# Substitutions in a minibinder against an antitoxin domain protein

The target was the antitoxin Xre/MbcA/ParS-like toxin-binding domain-containing protein from Comamonadaceae.

Target sequence: MTRDIYVSAAEAAALLREGQQYRHDRLRAADMITVEEAGLIMGVDDSTIAAWIVAGKCIGLGDPDGAMKLPRWQFEPSAWSSIQRIGRSLGTRDCWQIFDFLETPASALGGLTPRVALEQGMPVQRVLAAATAYAH

Starting binder sequence: MRKLSEEEKKRVKEIFREAGIDDRGAEQFLRIARENEVDDPWDFNLIWQRIVAHNLYGVRDSKEAKRVARKYEGKFRELIKIIKER

Here is the predicted structure of the unmutated complex.
């Protein structure tokens, strides 16, 4: 029995447009701050924030149209110390993939997102285990 | 997407086969990515989710595709290493 796996050019274009629209809208949400704002929060200059993003210490999200945006909540003590370790457990340095993991409900976390699990004080080791399982 | 070598294409097909998807699925992935000049891993993942969900679960809805493709995220990460590494 042959399953039809065809995705038309129109379907592919629509899928990709939907993804771009999602990212565009997500970056304009109230929890997204600029590099300058992140620097003010953390007491460092813009170049230090940029270096942290390159090193995987924090999440910086870009889109084709614009400036880098950063999720504000990652700078809370509950999340800040864990970001780099989470990326390593996921096996990726792609900030959109790390961000998506952090905001996707996981059954290993009782249906919580990893972001909310960290905010509620769940042991970091349980979130790291979920990241490892997610990557496999 | 950058132009892949024949060896890289072979490895992509192997990854799809390991997920239970025949070469037509892999070829469709590569065609869509190339034709749409896909470069962002997030967009590669959208295509991956759609092909995995449709091929293995008969699902066409984007949100449901993400849900059912979740257990294949490890295979996607292998795929993205090939596509984004030199």
């Amino acid at each position: 029995m042959t399953r039809d796996i065809y995705v038309s050019a129109a379907e592919a274009a629509a899928l990709l447009r939907e993804g771009q629209q999602y990212r565009h809208d997500r970056l304009r949400a109230a929890d997204m701050i600029t590099v300058e704002e992140a620097g003010l929060i953390m007491g460092v200059d813009d170049s230090t924030i940029a270096a942290w993003i390159v090193a995987g210490k924090c999440i910086g999200l870009g889109d084709p149209d614009g400036a880098m945006k950063l999720p504000r909540w990652q700078f809370e003590p509950s999340a800040w110390s864990s970001i780099q370790r989470i990326g390593r457990s996921l096996g990726t340095r792609d900030c959109w993939q790390i961000f998506d993991f952090l905001e996707t409900p996981a059954s290993a976390l009782g249906g919580l997102t990893p972001r909310v699990a960290l905010e509620q004080g769940m042991p970091v080791q349980r979130v790291l285990a979920a990241a490892t399982a997610y990557a496999h | 997407m950058r132009k892949l070598s024949e060896e890289e294409k072979k490895r992509v097909k192997e990854i799809f086969r390991e997920a239970g998807i025949d070469d037509r699925g892999a070829e469709q992935f590569l065609r869509i990515a190339r034709e749409n000049e896909v470069d962002d891993p997030w967009d590669f993942n959208l295509i991956w989710q759609r092909i995995v969900a449709h091929n293995l679960y008969g699902v066409r809805d984007s949100k449901e595709a993400k849900r059912v493709a979740r257990k294949y995220e490890g295979k996607f990460r292998e795929l993205i290493k090939i596509i984004k590494e030199r």

All structures and binding effects described here were computed rather than measured.

## p.Ile32Phe

The substitution p.Ile32Phe, in helix 2 of the binder, caused a large predicted loss of binding, and the starting design was retained. Ile32 had rested against target Val7 and Ala12, whereas the mutant could not be placed reliably on the target. A rigid aromatic ring may have been too bulky for this small hydrophobic patch.

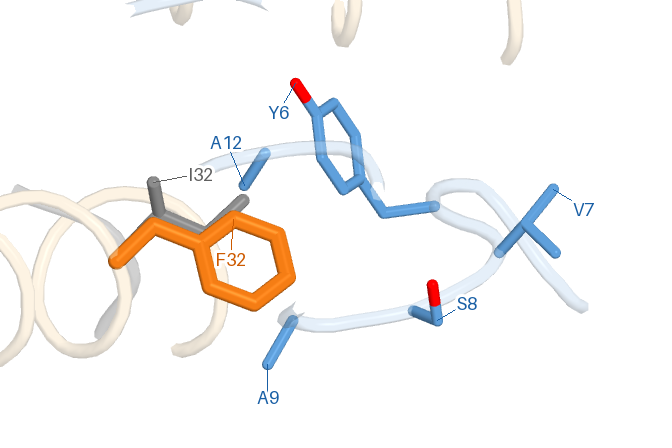
The site of p.Ile32Phe, with the old side chain in gray, the new one in orange and target residues, including Val7 and Ala12, in blue. Throughout, dashed lines are the polar contacts of just the one model drawn; only those that persist from model to model count as bonds in the text.

## p.Glu73Met

With p.Glu73Met, in helix 5, predicted affinity was essentially unchanged, and the substitution was not kept. Both side chains lay against target Tyr134, suggesting that this contact did not require a negative charge. Binder Arg77 lost its hydrogen bond to target Gln97 at no evident cost.

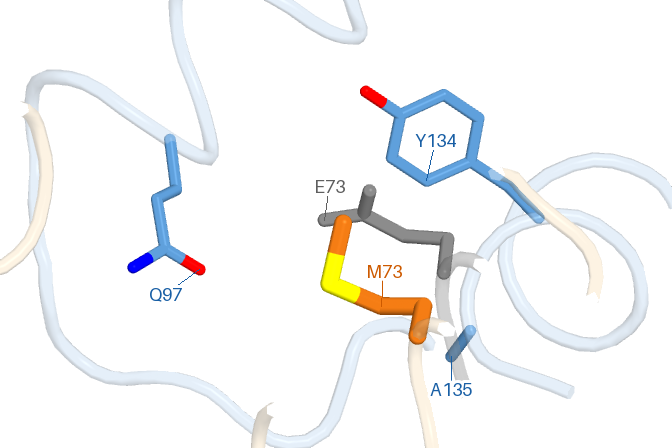
The p.Glu73Met substitution beside target Gln97, Tyr134 and Ala135.

## p.Tyr57Phe

Removing a hydroxyl group from helix 3 through p.Tyr57Phe left predicted binding about the same. Neither ring made a consistent contact with the target, which probably explained the indifference. Tyr57 stayed.

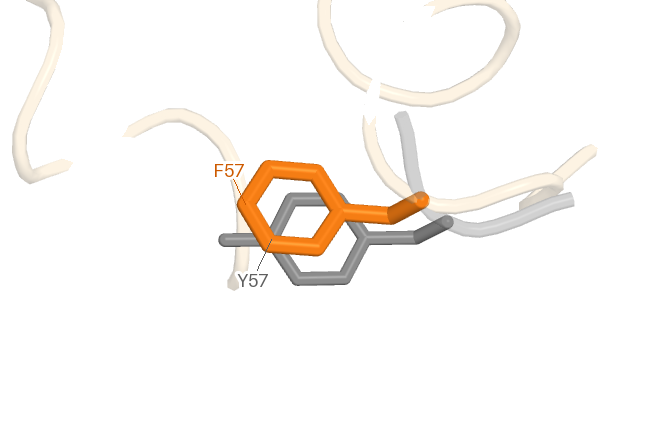
The site of p.Tyr57Phe, with no target residue near enough to be drawn.

## p.Gln28Met

The helix 2 mutant p.Gln28Met was a poorer predicted binder and was discarded. Gln28 had formed a hydrogen bond to the backbone of target Ile5 while touching Tyr6 and Val7. Methionine kept only the Val7 contact, and binder His54 also parted from target Ile5. This target loop appeared to favor a polar partner for its backbone, a role that a thioether fills poorly.

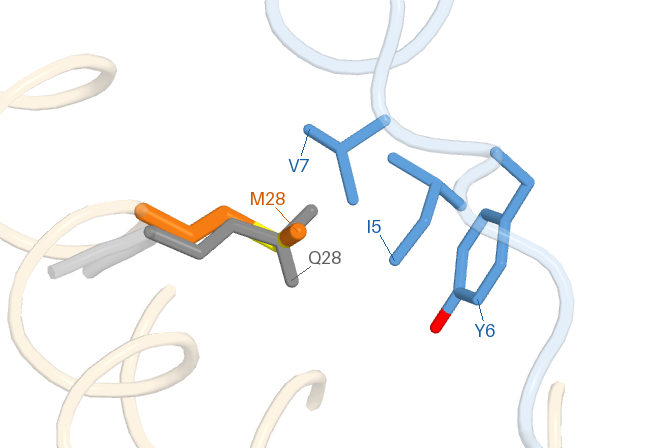
The p.Gln28Met substitution next to target Ile5, Tyr6 and Val7.

## p.Trp42Glu

Predicted affinity held steady with p.Trp42Glu, in helix 3, and the starting design remained the best design so far. Tryptophan had contacted target Tyr22, Arg23 and Trp96. Glutamate kept the latter two but sat near the like-charged target Asp94. Among other rearrangements, binder Asp43, His54 and Arg77 formed new hydrogen bonds, which may have offset the lost packing.

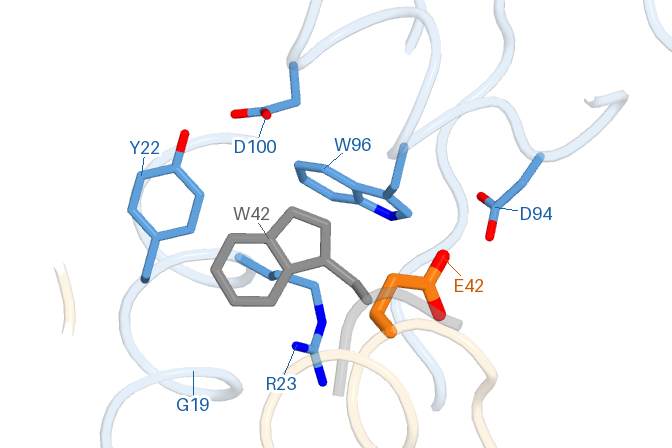
The p.Trp42Glu substitution among target residues including Tyr22, Arg23, Asp94 and Trp96.

## p.Leu46Tyr

Predicted binding was weaker after p.Leu46Tyr, in helix 3, so leucine was retained. Leu46 had made a hydrophobic contact with Leu15 on a target helix. The mutant yielded no dependable model of the complex, so poor accommodation of the longer, more polar tyrosine was only a possible explanation.

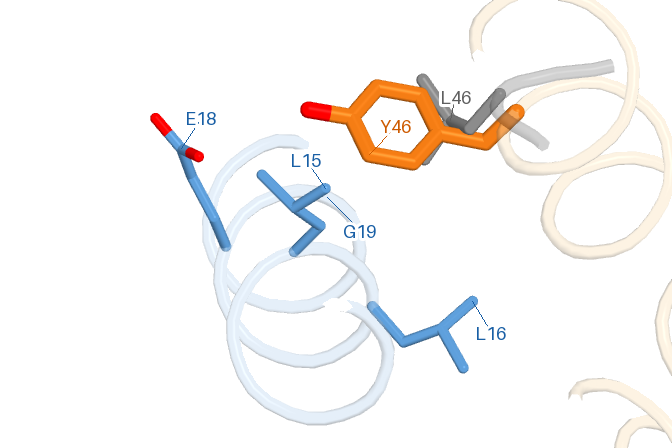
The site of p.Leu46Tyr with target Leu15, Leu16, Glu18 and Gly19.

## p.Trp42Phe

The helix 3 substitution p.Trp42Phe produced a large predicted gain, and this mutant became the best design so far. Phenylalanine preserved the contacts with target Tyr22, Arg23 and Trp96 and added one with Gly19. Because glycine has no side chain, it leaves a hollow on a helix surface, and the smaller ring plausibly settled there better than the indole. The gain came although binder Val38, Pro41 and Glu73 lost contacts.

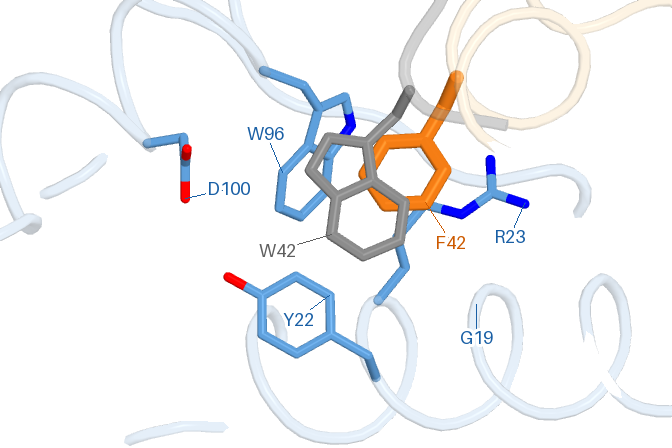
The p.Trp42Phe substitution among target Gly19, Tyr22, Arg23, Trp96 and Asp100.

## p.Phe42Ile and p.His54Ser

Combining p.Phe42Ile and p.His54Ser, both in helix 3, gave a far poorer predicted binder, and neither was kept. Ile42 still reached target Arg23 and Trp96 but lost Gly19 and Tyr22. Ser54 formed a hydrogen bond to the backbone of target Tyr6, in a loop that histidine had only grazed, and the binder shifted on the target. Losing the flat ring was a plausible cause, but the two effects could not be separated.

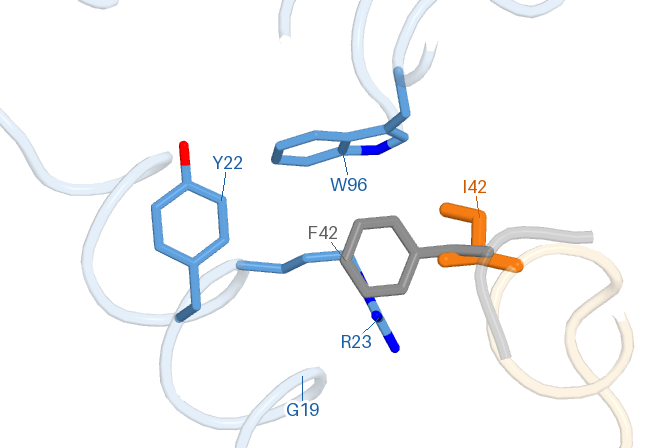
The site of p.Phe42Ile with target Gly19, Tyr22, Arg23 and Trp96.

## p.Asn36Tyr

Predicted affinity decreased with p.Asn36Tyr, in helix 2, and the mutant was set aside. Asparagine had touched target Leu16. Tyrosine kept that contact, added Ala12 and Ala13, and formed a hydrogen bond to the backbone of Ala9. Binder Arg31, however, lost its hydrogen bond to the backbone of target Val7. The contacts, richer on balance, did not readily explain the decrease.

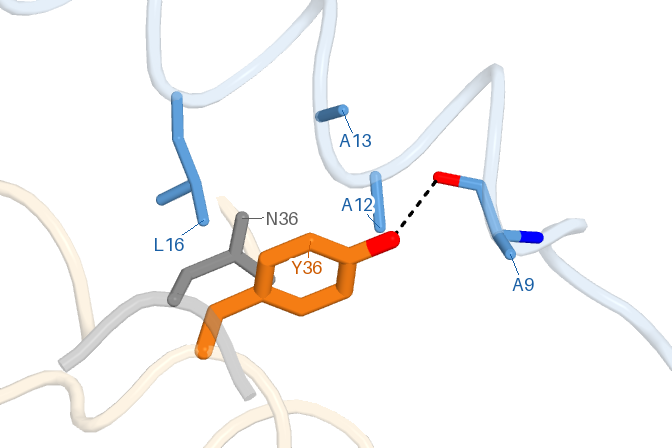
The p.Asn36Tyr substitution alongside target Ala9, Ala12, Ala13 and Leu16.

## p.Leu46Ile and p.Arg70Lys

Together, p.Leu46Ile in helix 3 and p.Arg70Lys in helix 4 made predicted binding much weaker, and both were dropped. Ile46 still met target Leu15, while Lys70 retained the contact with target Tyr134 and added a hydrogen bond to the backbone of Pro105. Binder Arg31 lost its bond to target Val7, but the contacts offered little reason for so large an effect. Even chemically conservative substitutions could be costly as a pair.

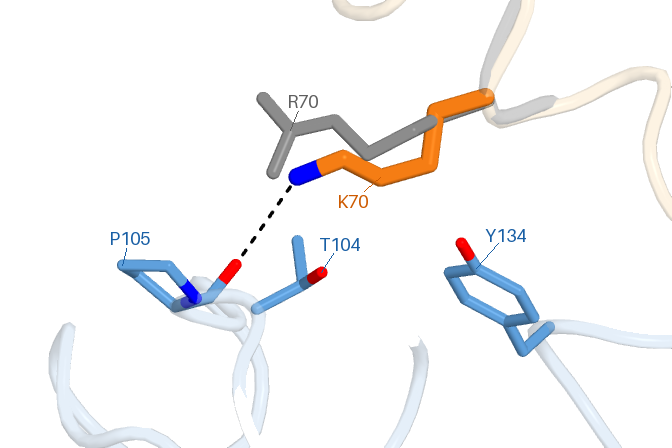
The p.Arg70Lys substitution near target Thr104, Pro105 and Tyr134, with the old binder superimposed on the new pose.

## p.Leu56Ala

The helix 3 substitution p.Leu56Ala made no appreciable difference to predicted binding and was not adopted. Neither side chain engaged the target consistently. Elsewhere, binder Ile21, Asp22 and Gln28 gained interactions with target Tyr6, while contacts with target Val7 and Leu15 were lost. These changes may have roughly cancelled.

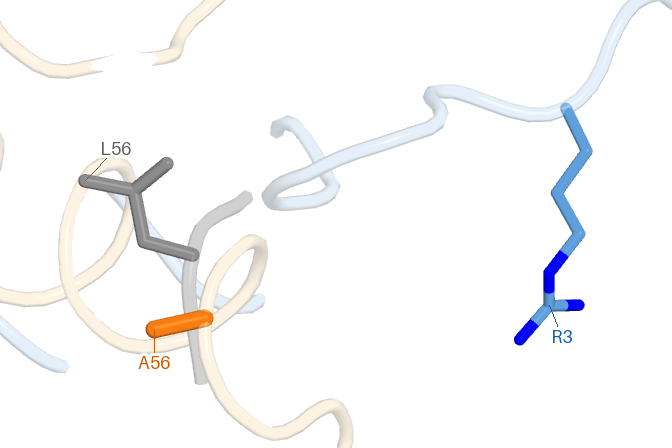
The site of p.Leu56Ala with target Arg3.

## p.Asn45Ser and p.Arg70Met

Pairing p.Asn45Ser in helix 3 with p.Arg70Met in helix 4 brought a predicted loss, so neither was carried forward. Asn45 had brushed target Gln97, whereas serine made no lasting contact. Met70 lay against target Tyr134, as arginine had. Either the shorter reach at position 45 or the missing charge at position 70 could have been responsible, and new contacts from binder Val38, Pro41 and Lys66 did not compensate.

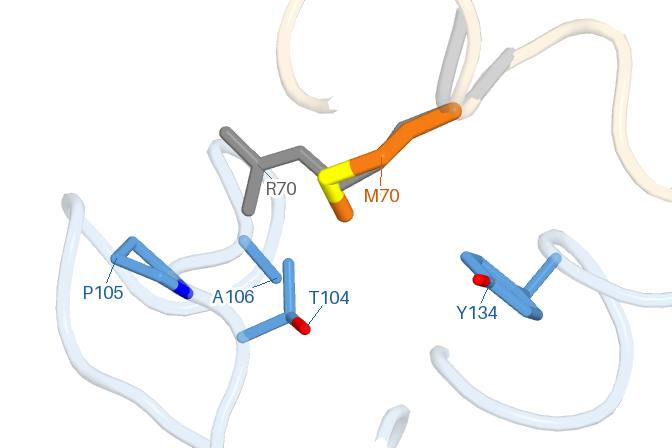
The p.Arg70Met substitution near target Thr104, Pro105, Ala106 and Tyr134, with the old binder overlaid on the new pose.

## p.Arg60Asn

The loop mutant p.Arg60Asn was a comparable predicted binder and did not replace the best design so far. Arginine's salt bridges to target Asp4 and Glu11 disappeared, while binder Asn55 gained a hydrogen bond to target Tyr6. Salt bridges exposed to water often contribute little net stability, which may have been the case here.

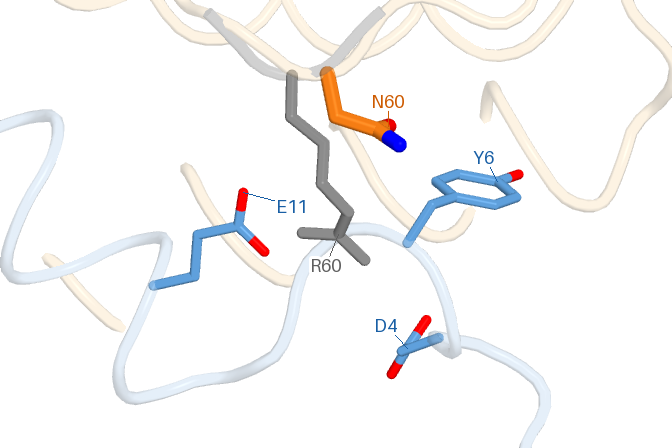
The p.Arg60Asn substitution beside target Asp4, Tyr6 and Glu11.

## p.Phe42Asp

Predicted affinity decreased sharply with p.Phe42Asp, in helix 3, and phenylalanine stayed. Its ring had fitted among target Gly19, Tyr22, Arg23 and Trp96, but no trustworthy arrangement emerged for the mutant. A short carboxylate probably could not cover this surface. Glutamate had been tolerated earlier, but it had a longer reach and was compared with the less favorable tryptophan.

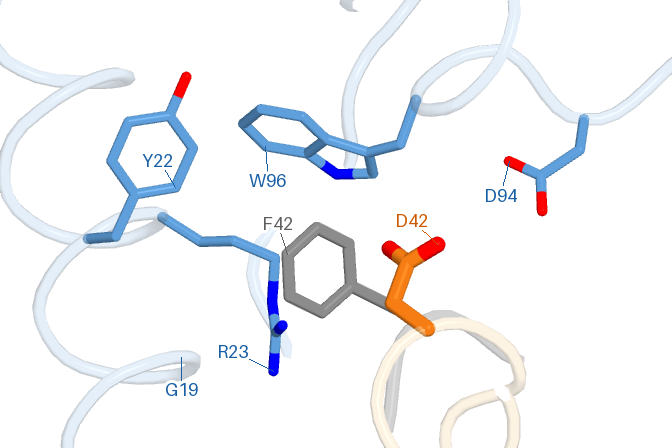
The site of p.Phe42Asp with target Gly19, Tyr22, Arg23, Asp94 and Trp96.

## p.Gln28Asn and p.Asn45Gln

With p.Gln28Asn in helix 2 and p.Asn45Gln in helix 3, predicted binding was stronger, and the mutant became the best design so far. Gln28 had formed hydrogen bonds to the backbone of target Ile5 and Val7. The shorter Asn28 kept the Val7 bond and nestled against Tyr6 and Val7.

Where Asn45 had scarcely reached target Gln97, the longer Gln45 formed hydrogen bonds to both Gln97 and Tyr134. Binder Pro41 and Glu73 also regained contacts. Each substitution preserved an amide while changing its reach. The new bonds at position 45 offered a plausible explanation, although neither substitution was tested alone.

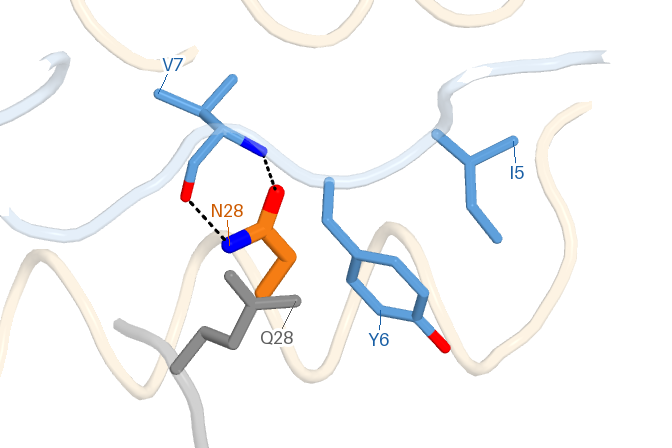
The p.Gln28Asn substitution next to target Ile5, Tyr6 and Val7.

## p.Arg24Ser

Neither a clear predicted gain nor a loss followed p.Arg24Ser, in helix 2, and arginine was retained. Arg24 had leaned on target Ile5 and Tyr6, whereas serine reached only Tyr6. The Ile5 contact from this position therefore seemed dispensable.

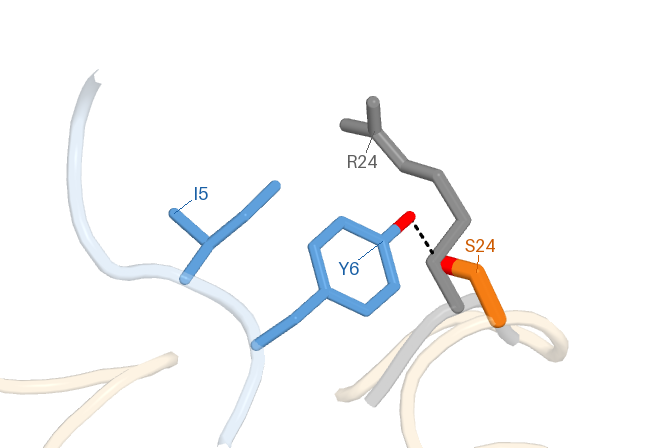
The site of p.Arg24Ser with target Ile5 and Tyr6.

## p.His54Phe

After p.His54Phe, in helix 3, predicted affinity was much as before, and the substitution was not kept. Histidine had contacted target Val7, and phenylalanine touched Tyr6 instead. One ring contact with this loop was apparently about as useful as the other.

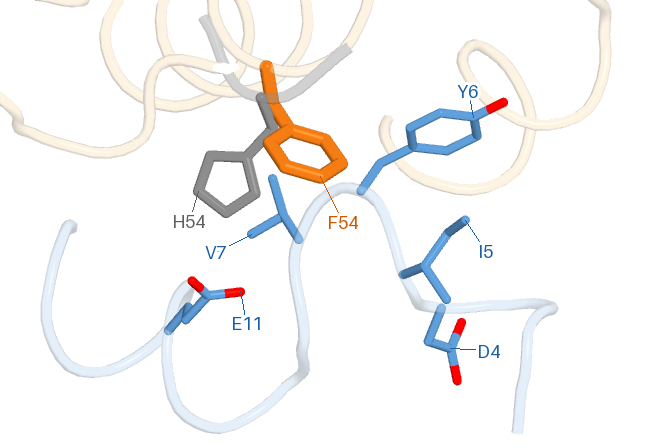
The p.His54Phe substitution near target Asp4, Ile5, Tyr6, Val7 and Glu11.

## p.Asn36Asp and p.Asp40Lys

The mutant carrying p.Asn36Asp in helix 2 and p.Asp40Lys in the following loop was a poorer predicted binder and was rejected. Asp36 kept asparagine's contact with target Leu16 but placed a charge against that hydrophobic side chain. Asp40, although close to the like-charged target Asp94, had formed a salt bridge with target Arg23, and lysine put a positive charge beside that arginine instead. Either mismatch might have outweighed the new contacts of binder Phe42 with target Gln97 and Asp100.

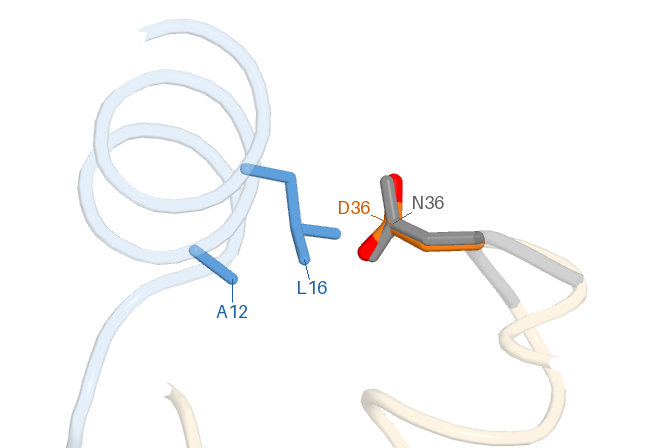
The p.Asn36Asp substitution beside target Ala12 and Leu16.

## The design with p.Gln28Asn, p.Trp42Phe and p.Asn45Gln

The best design overall carried p.Gln28Asn, p.Trp42Phe and p.Asn45Gln. It was a far better predicted binder than the starting design, and its interface was modelled with confidence.

Final binder sequence: MRKLSEEEKKRVKEIFREAGIDDRGAENFLRIARENEVDDPFDFQLIWQRIVAHNLYGVRDSKEAKRVARKYEGKFRELIKIIKER

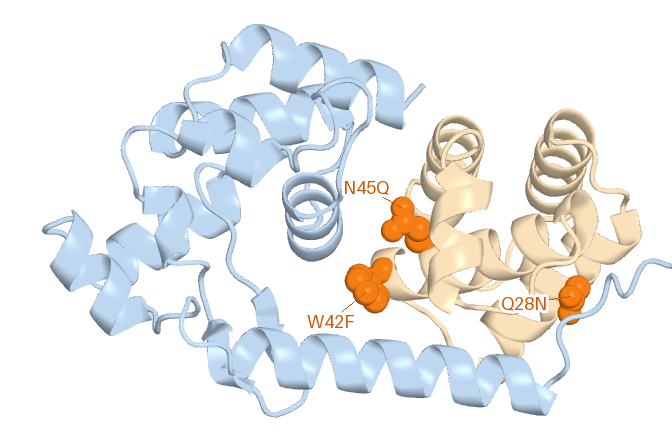
The whole final complex, with the target in pale blue, the binder in pale orange and the side chains that differ from the start as orange spheres.

## What the predictions favored

The clearest preference was for phenylalanine at binder position 42, seated among target Gly19, Tyr22, Arg23 and Trp96. Tryptophan and aspartate were far less favorable, and glutamate only matched tryptophan. The predictions also favored a pair of amides of suitable length, with Asn28 bonding to the backbone of target Val7 and Gln45 reaching target Gln97 and Tyr134.

Around these positions, the favored design kept aliphatic Ile32, Leu46 and Ile47 against the hydrophobic surface of target Val7, Ala12, Leu15 and Leu16, with a small neutral Asn36 alongside. It also matched charges, pairing binder Asp40 and Asp43 with target Arg23, binder Arg50 with target Glu11, and binder Lys66 with target Asp100, although none of these salt bridges was tested in isolation.

The predictions argued against bulky aromatic rings at binder positions 32, 36 and 46, and against methionine at 28. They also disfavored Ile42 with Ser54, Ile46 with Lys70, Ser45 with Met70, and Asp36 with Lys40, each judged only as a pair. The single substitutions tried at binder positions 24, 54, 56, 57, 60 and 73 made little difference. Overall, predicted binding appeared to reward side chains of fitting shape and reach more than added bulk or extra contacts.